The starting design was a nanobody of 115 residues, modelled against a mostly helical face of a bacterial arsenate reductase. Its structures and binding effects all came from model predictions, and experiments might show something different.

Target sequence: MSWKSEADTIKELSPKHILFLCVANSARSQMAEGIARKLAPKGTIISSAGSRPSKVNPHSVDVLQEIGIDISSHISKSVDSVDPQGVDIVITLCAEEVCPVFWGSAKLFHWGLPDPTSELDSFRAVRDELLKRLIYLFRK

Starting nanobody: QVQLQESGGGLVQAGGSLRLSCAVSGITGGQYVIYWYRQAPGKQRELVAIITDDDFIIYADSAKGRFTISRDNTKNTVYLQMDNLKPEDTAVYYCNADTDDGDYWGQGTQVTVSS

Co-folded model of the target and the binder:
């Protein structure tokens, strides 16, 4: 039930493509994509998308830059634009929202995180939680 | 039970150096990641540096180039070497261990940098 046991399951699957989903693909999933790309083994494809895409929140860019991760070139995009046949793992980040449905055979995991507020510190809190989870997921 | 003890804090003049230690005890197996955080009065706690058990390292921009995190596995101790200290580095410094069994915090060590 814990996110650590789910991460252990994901490790056992040795995924080649992990997709992070939230609603807007502006904060939680964008930060997850940036962190995961820094940590994932070479050759692992990391992507993100949303059910109602908007734009990457500038706070997402700012808080990742504070730890040396540059997502300034990231684009918010629709889950419908993602080719499902290559995706091994989907991690949804919606806490209380209706999570996007993803077509395909990917194994689904739910890491519900609060959507950050307009405050920069709220984005830092989400970033730090994602750091802990993704470091755990990708450590050897 | 896992326990963390920070040490090495103190008063130092600007431009000086300190070496903080985070001694980890009670680990019976598994892997763990050490985070250094700091908290200045009236501010929220902020990340300083991370070291994993396979020595992958992340620094906050505020620490990059001045602070060095390292691990001595024979002593189960993680160090934070802090060089060229500035008054804005004044804070209580905490280590945090994220382990297979849980998330553990030390009590903190005070660093005060005088101008």

Residues were numbered sequentially along each chain, not by an antibody scheme. In the binder's CDR1 loop, Q31 hydrogen-bonded to the backbone of target K140. In CDR2, I50 rested against target I135 and F56 against target L39. In CDR3, the backbone of T99 hydrogen-bonded to target K4, and D100 formed a salt bridge with target R139. From the framework, Q44 hydrogen-bonded to target D121, and D61 paired backbone to backbone with target E66. Each variant was built on the best design so far, called the template, and compared with it.

The first variant combined Y35K in CDR1 with I50E in CDR2 and was predicted to bind much more weakly. Binder Y35 had grazed target L131, K132 and I135, and I50 had leaned on that same isoleucine. The variant could not be placed reliably, so its contacts were unknown. Charged groups are costly to bury against a hydrophobic patch, which may explain the loss, although neither swap was isolated. Both were discarded.

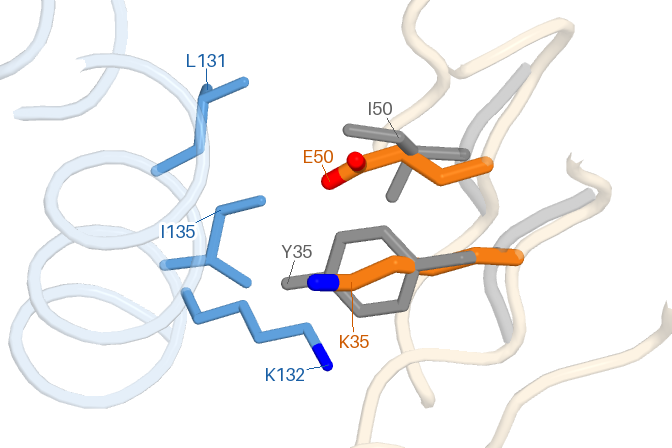
Y35K and I50E are laid onto the earlier design's pose near target L131, K132 and I135, with old side chains gray, new ones orange and target residues blue. In every panel, a dashed line is a polar contact in that particular model; a bond that most other predictions lack is treated as absent in the text.

With Y35I alone, the nanobody was predicted to bind more weakly, and the template stayed as it was. The tyrosine's light touch on target L131, K132 and I135 gave way to no lasting contact. Hydrophobic character was apparently not enough here, perhaps because isoleucine lacks the reach of the aromatic ring.

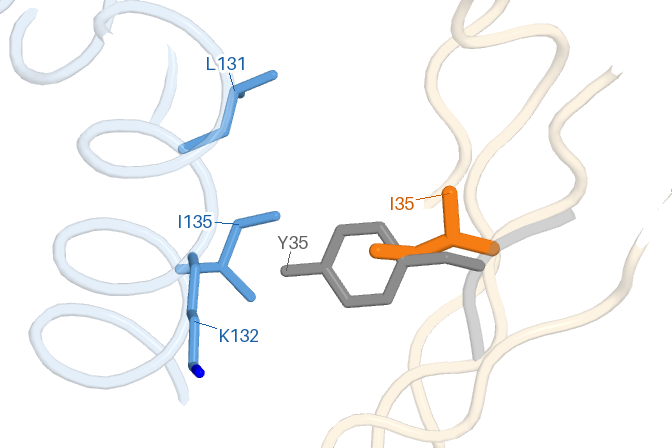
Y35I is shown with target L131, K132 and I135.

The CDR3 swap D100S gave a variant predicted to bind more tightly. The aspartate's salt bridge with target R139 disappeared, and the serine made no consistent contact in its place, so the contacts did not explain the gain. One possibility is that the bridge had not repaid the cost of stripping water from the charge. This variant became the template.

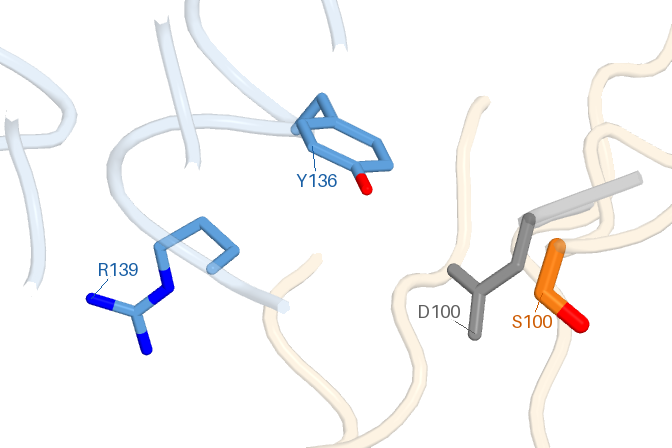
D100S is shown with target Y136 and R139.

Further along CDR3, the D103Y variant was predicted to bind far more weakly. The aspartate had formed a salt bridge with target K132, whereas the tyrosine lay against target K4. Binder N96 also lost its hydrogen bond to target K132, and a new salt bridge from binder D53 to target R139 did not compensate. The polar partners of that lysine therefore seemed important, and D103 was retained.

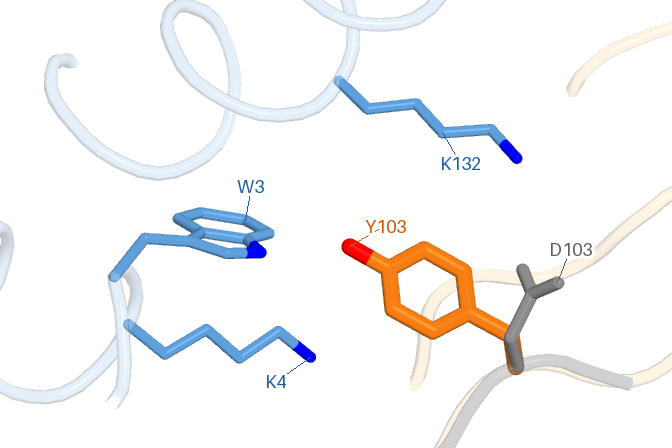
D103Y is shown with target W3, K4 and K132.

After V33T in CDR1, the nanobody was predicted to bind more tightly. Valine had touched target I135 and K140, while threonine kept only the contact with I135. The two side chains have nearly the same shape, but threonine carries a hydroxyl in place of a methyl, which may better suit the border between a hydrophobic residue and a charged one. The swap joined D100S in the template.

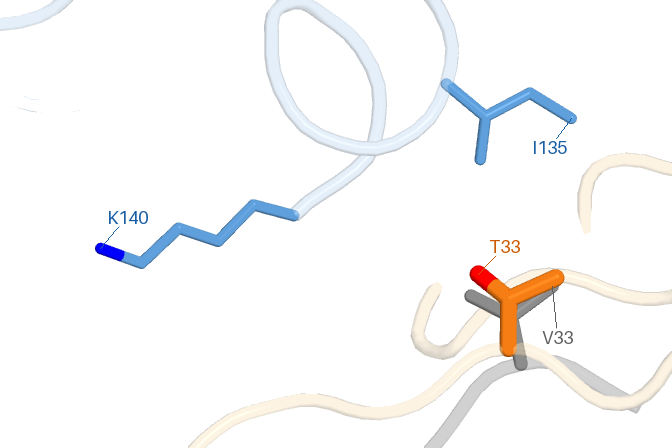
V33T is shown with target I135 and K140.

A variant pairing Q31R with I34A, both in CDR1, was predicted to bind more tightly. Glutamine had rested on target K140 and hydrogen-bonded to its backbone, but arginine found no stable partner. Binder position 34 had none before or after. The contacts thus offered no explanation, and the gain could not be assigned to either swap. Both were carried forward.

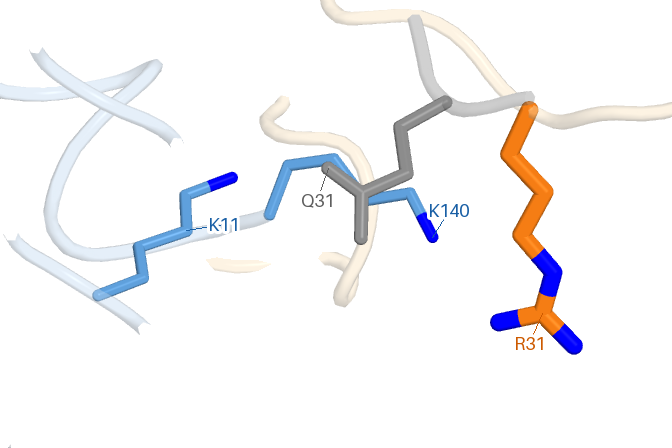
Q31R is shown with target K11 and K140.

The swap T33V restored the original valine, and this variant was predicted to bind more weakly. Valine again touched target K140 as well as I135, while binder S100 lost a contact it had by then acquired with target Y136. Threonine had now been favored in two backgrounds, even though valine touched more of the target, and it stayed.

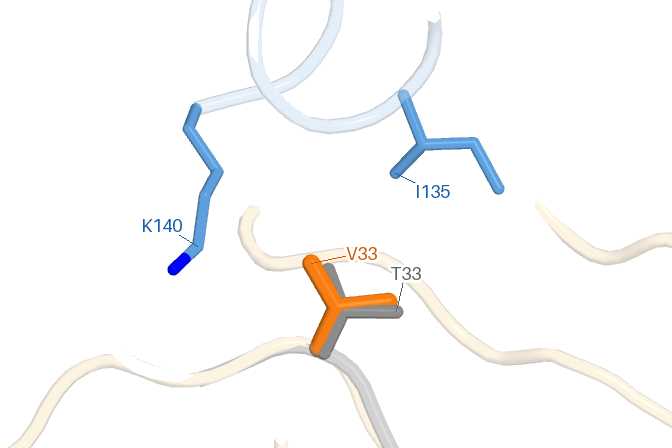
T33V is shown with target I135 and K140.

Together, S100I and G102N in CDR3 produced a variant predicted to bind much more weakly. Isoleucine kept the serine's contact with target Y136 and added a backbone hydrogen bond to target K4, which asparagine, like glycine, only brushed. Elsewhere, binder D61 gained a hydrogen bond to target Q65, but binder Y35 lost its packing against target I135. The larger residues may have shifted the loop and its neighbors, though their separate effects were unknown. Neither was kept.

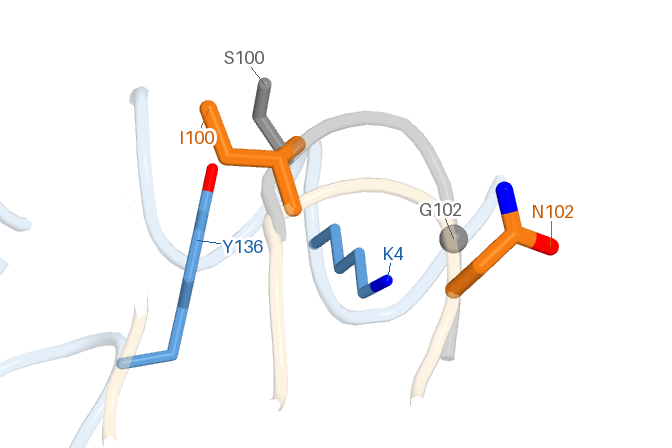
S100I and G102N are shown with target K4 and Y136.

In CDR2, F56Y left predicted binding about the same. Phenylalanine had lain against target K38, L39 and R139, and tyrosine maintained the contacts with L39 and R139. Either aromatic ring appeared to serve, with no evident benefit from the hydroxyl, so the template kept F56.

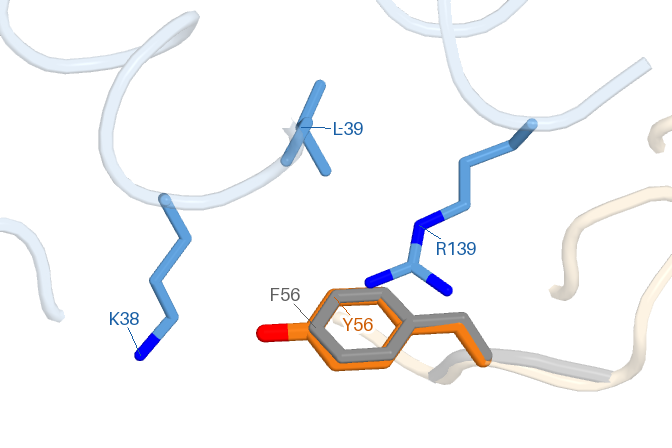
F56Y is shown with target K38, L39 and R139.

The variant carrying D53E, also in CDR2, was predicted to bind about as tightly as the template. Both acids rested against target K140, suggesting that there was room for the longer side chain but little for it to gain. The swap was not adopted.

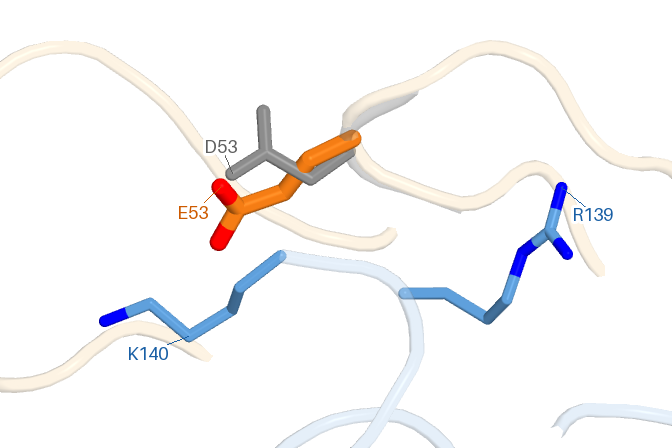
D53E is shown with target R139 and K140.

Making T99Q in CDR3 brought no appreciable change in predicted binding. Glutamine preserved the hydrogen bond to target K4, which came from the binder's backbone and so presumably depended little on the side chain. Threonine remained in the template.

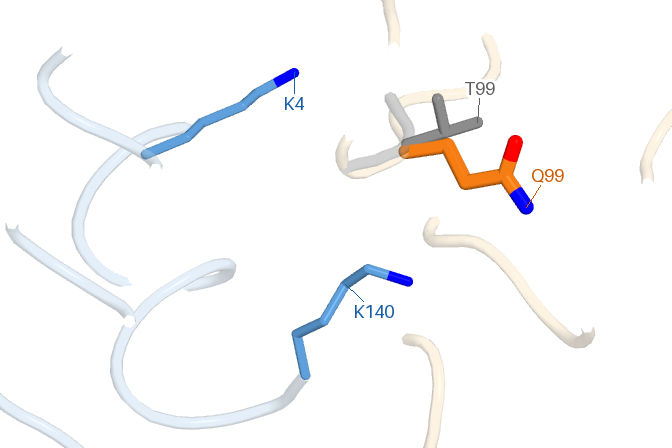
T99Q is shown with target K4 and K140.

When Y59M in CDR2 was combined with T99F in CDR3, the nanobody was again predicted to bind about equally well. Methionine skimmed target E66 and I67 as tyrosine had, and phenylalanine retained the backbone hydrogen bond to target K4. Binder S100 exchanged its packing against target Y136 for a hydrogen bond. Both positions looked tolerant, although opposing effects could have cancelled, and neither swap was taken up.

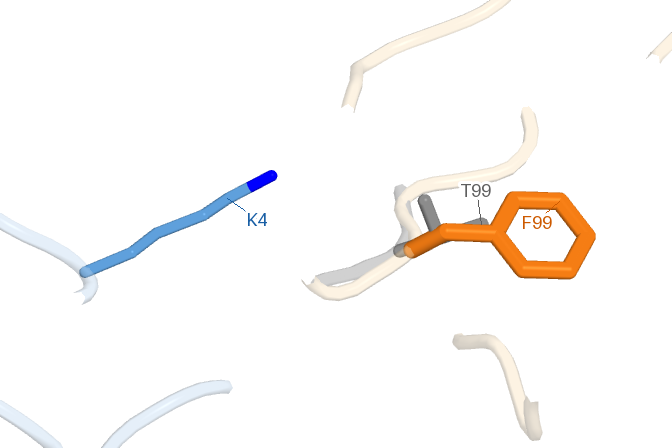
T99F is shown with target K4.

The variant with Y35A in CDR1 and D53E in CDR2 was predicted to bind more weakly. In the template, binder Y35 sat against target K132 and I135, and alanine reached neither. Glutamate kept the contact with target K140, while binder S100 came away from target Y136. Since D53E alone had been neutral on this template, removal of the ring was the likely cause. The pair was set aside.

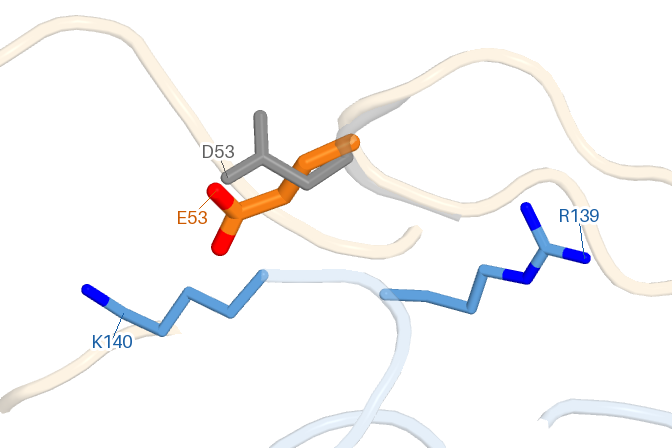
D53E is shown with target R139 and K140.

Predicted binding was essentially unchanged by D54S in CDR2. The aspartate had formed a salt bridge with target R139, whereas serine merely grazed target K140. Binder T52 and F56 also lost contact with target R139, while binder D53 gained it. The bridge thus appeared dispensable, possibly because the neighboring acid partly stood in. The template retained D54.

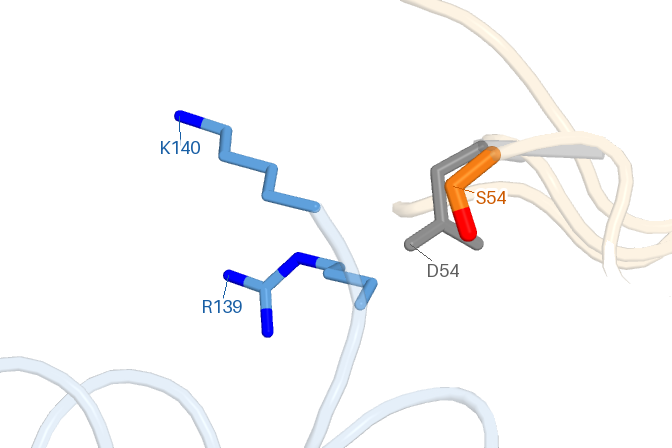
D54S is shown with target R139 and K140.

With S100T in CDR3, the nanobody was predicted to bind about as tightly as before. Threonine held the serine's contact with target Y136 and also reached target K140. A small hydroxyl-bearing residue of either kind seemed to fit, and serine stayed.

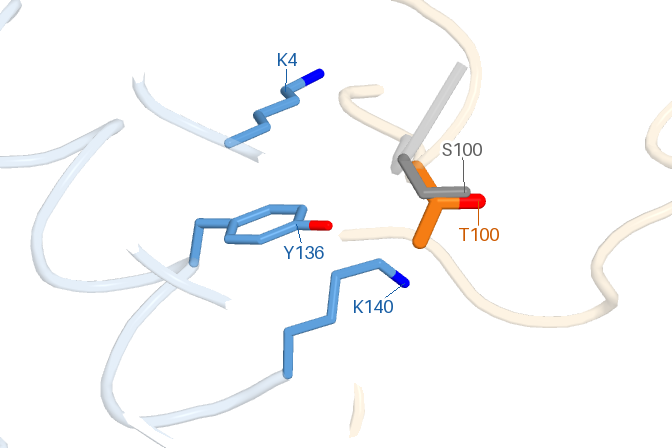
S100T is shown with target K4, Y136 and K140.

The CDR3 swap D98M made little difference to predicted binding. A salt bridge with target K4 was replaced by packing against target W3, K4 and K132. Methionine can lie along an aromatic ring or the hydrocarbon stem of a lysine, and such contacts may have offset the lost charge pair. The template was left unchanged.

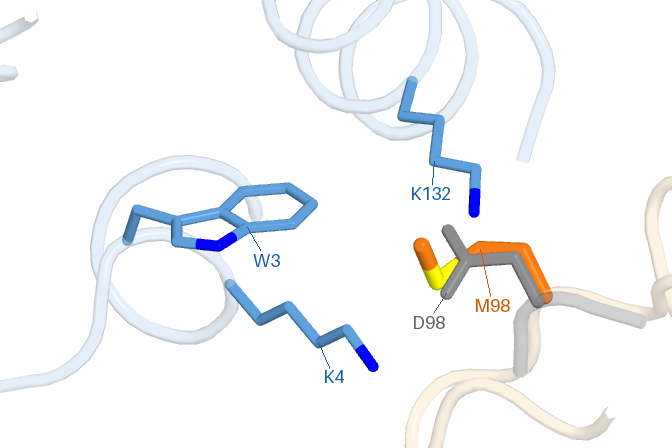
D98M is shown with target W3, K4 and K132.

A variant bearing G102R in CDR3 was predicted to bind more weakly. Arginine made only the glancing contact with target K4 that glycine had made, and binder S100 no longer rested on target Y136. Glycine permits backbone shapes that other residues resist, so a side chain here may have distorted the loop. That reading also fitted the earlier variant containing G102N, and glycine was kept.

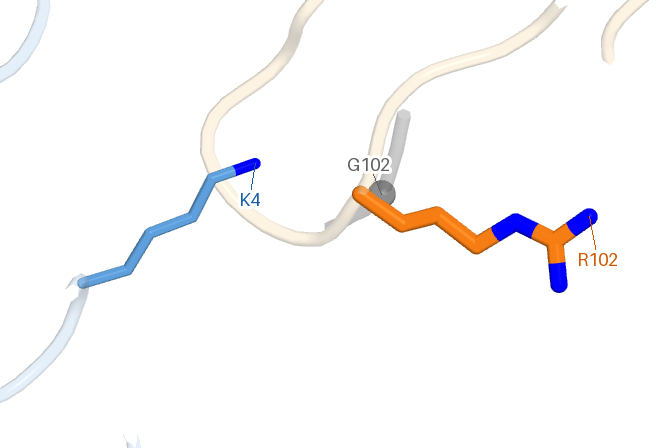
G102R is shown with target K4.

The best design overall carried Q31R, V33T, I34A and D100S. It had a confidently modelled interface and was predicted to bind much more tightly than the starting nanobody.

Final nanobody: QVQLQESGGGLVQAGGSLRLSCAVSGITGGRYTAYWYRQAPGKQRELVAIITDDDFIIYADSAKGRFTISRDNTKNTVYLQMDNLKPEDTAVYYCNADTSDGDYWGQGTQVTVSS

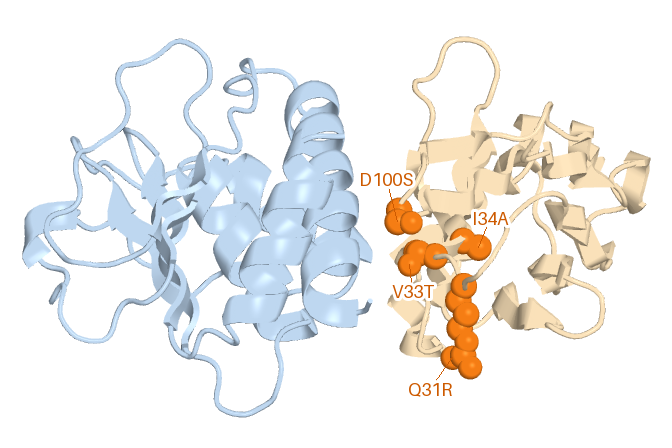
The whole final complex is shown with the target pale blue, the binder pale orange and the side chains that differ from the start as orange spheres.

Taken together, the predictions favored a binder that covered the hydrophobic patch at target L131 and I135 and supplied polar partners for the adjacent K132. Binder T33, Y35, I50 and T52 covered the patch, with threonine preferred to valine at 33 and a long aromatic side chain preferred to shorter aliphatic ones at 35. An acid at binder position 103, supported by a hydrogen bond from N96, served the lysine. In CDR3, the predictions also favored a small, neutral hydroxyl side chain at 100, beside target Y136, and glycine at 102. Binder R31 and A34 were favored as a pair, without a direct contact to explain why.

Around this core the requirements appeared looser. Either aromatic ring tried at binder position 56 could lie against target L39 and R139, and binder positions 53, 54, 59, 98 and 99 tolerated the swaps made there. The framework contacts of Q44 and D61 went untested. The predictions argued against placing charges at binder positions 35 and 50 together, removing the ring at 35, trading the acid at 103 for a bulky aromatic, or enlarging the glycine at 102.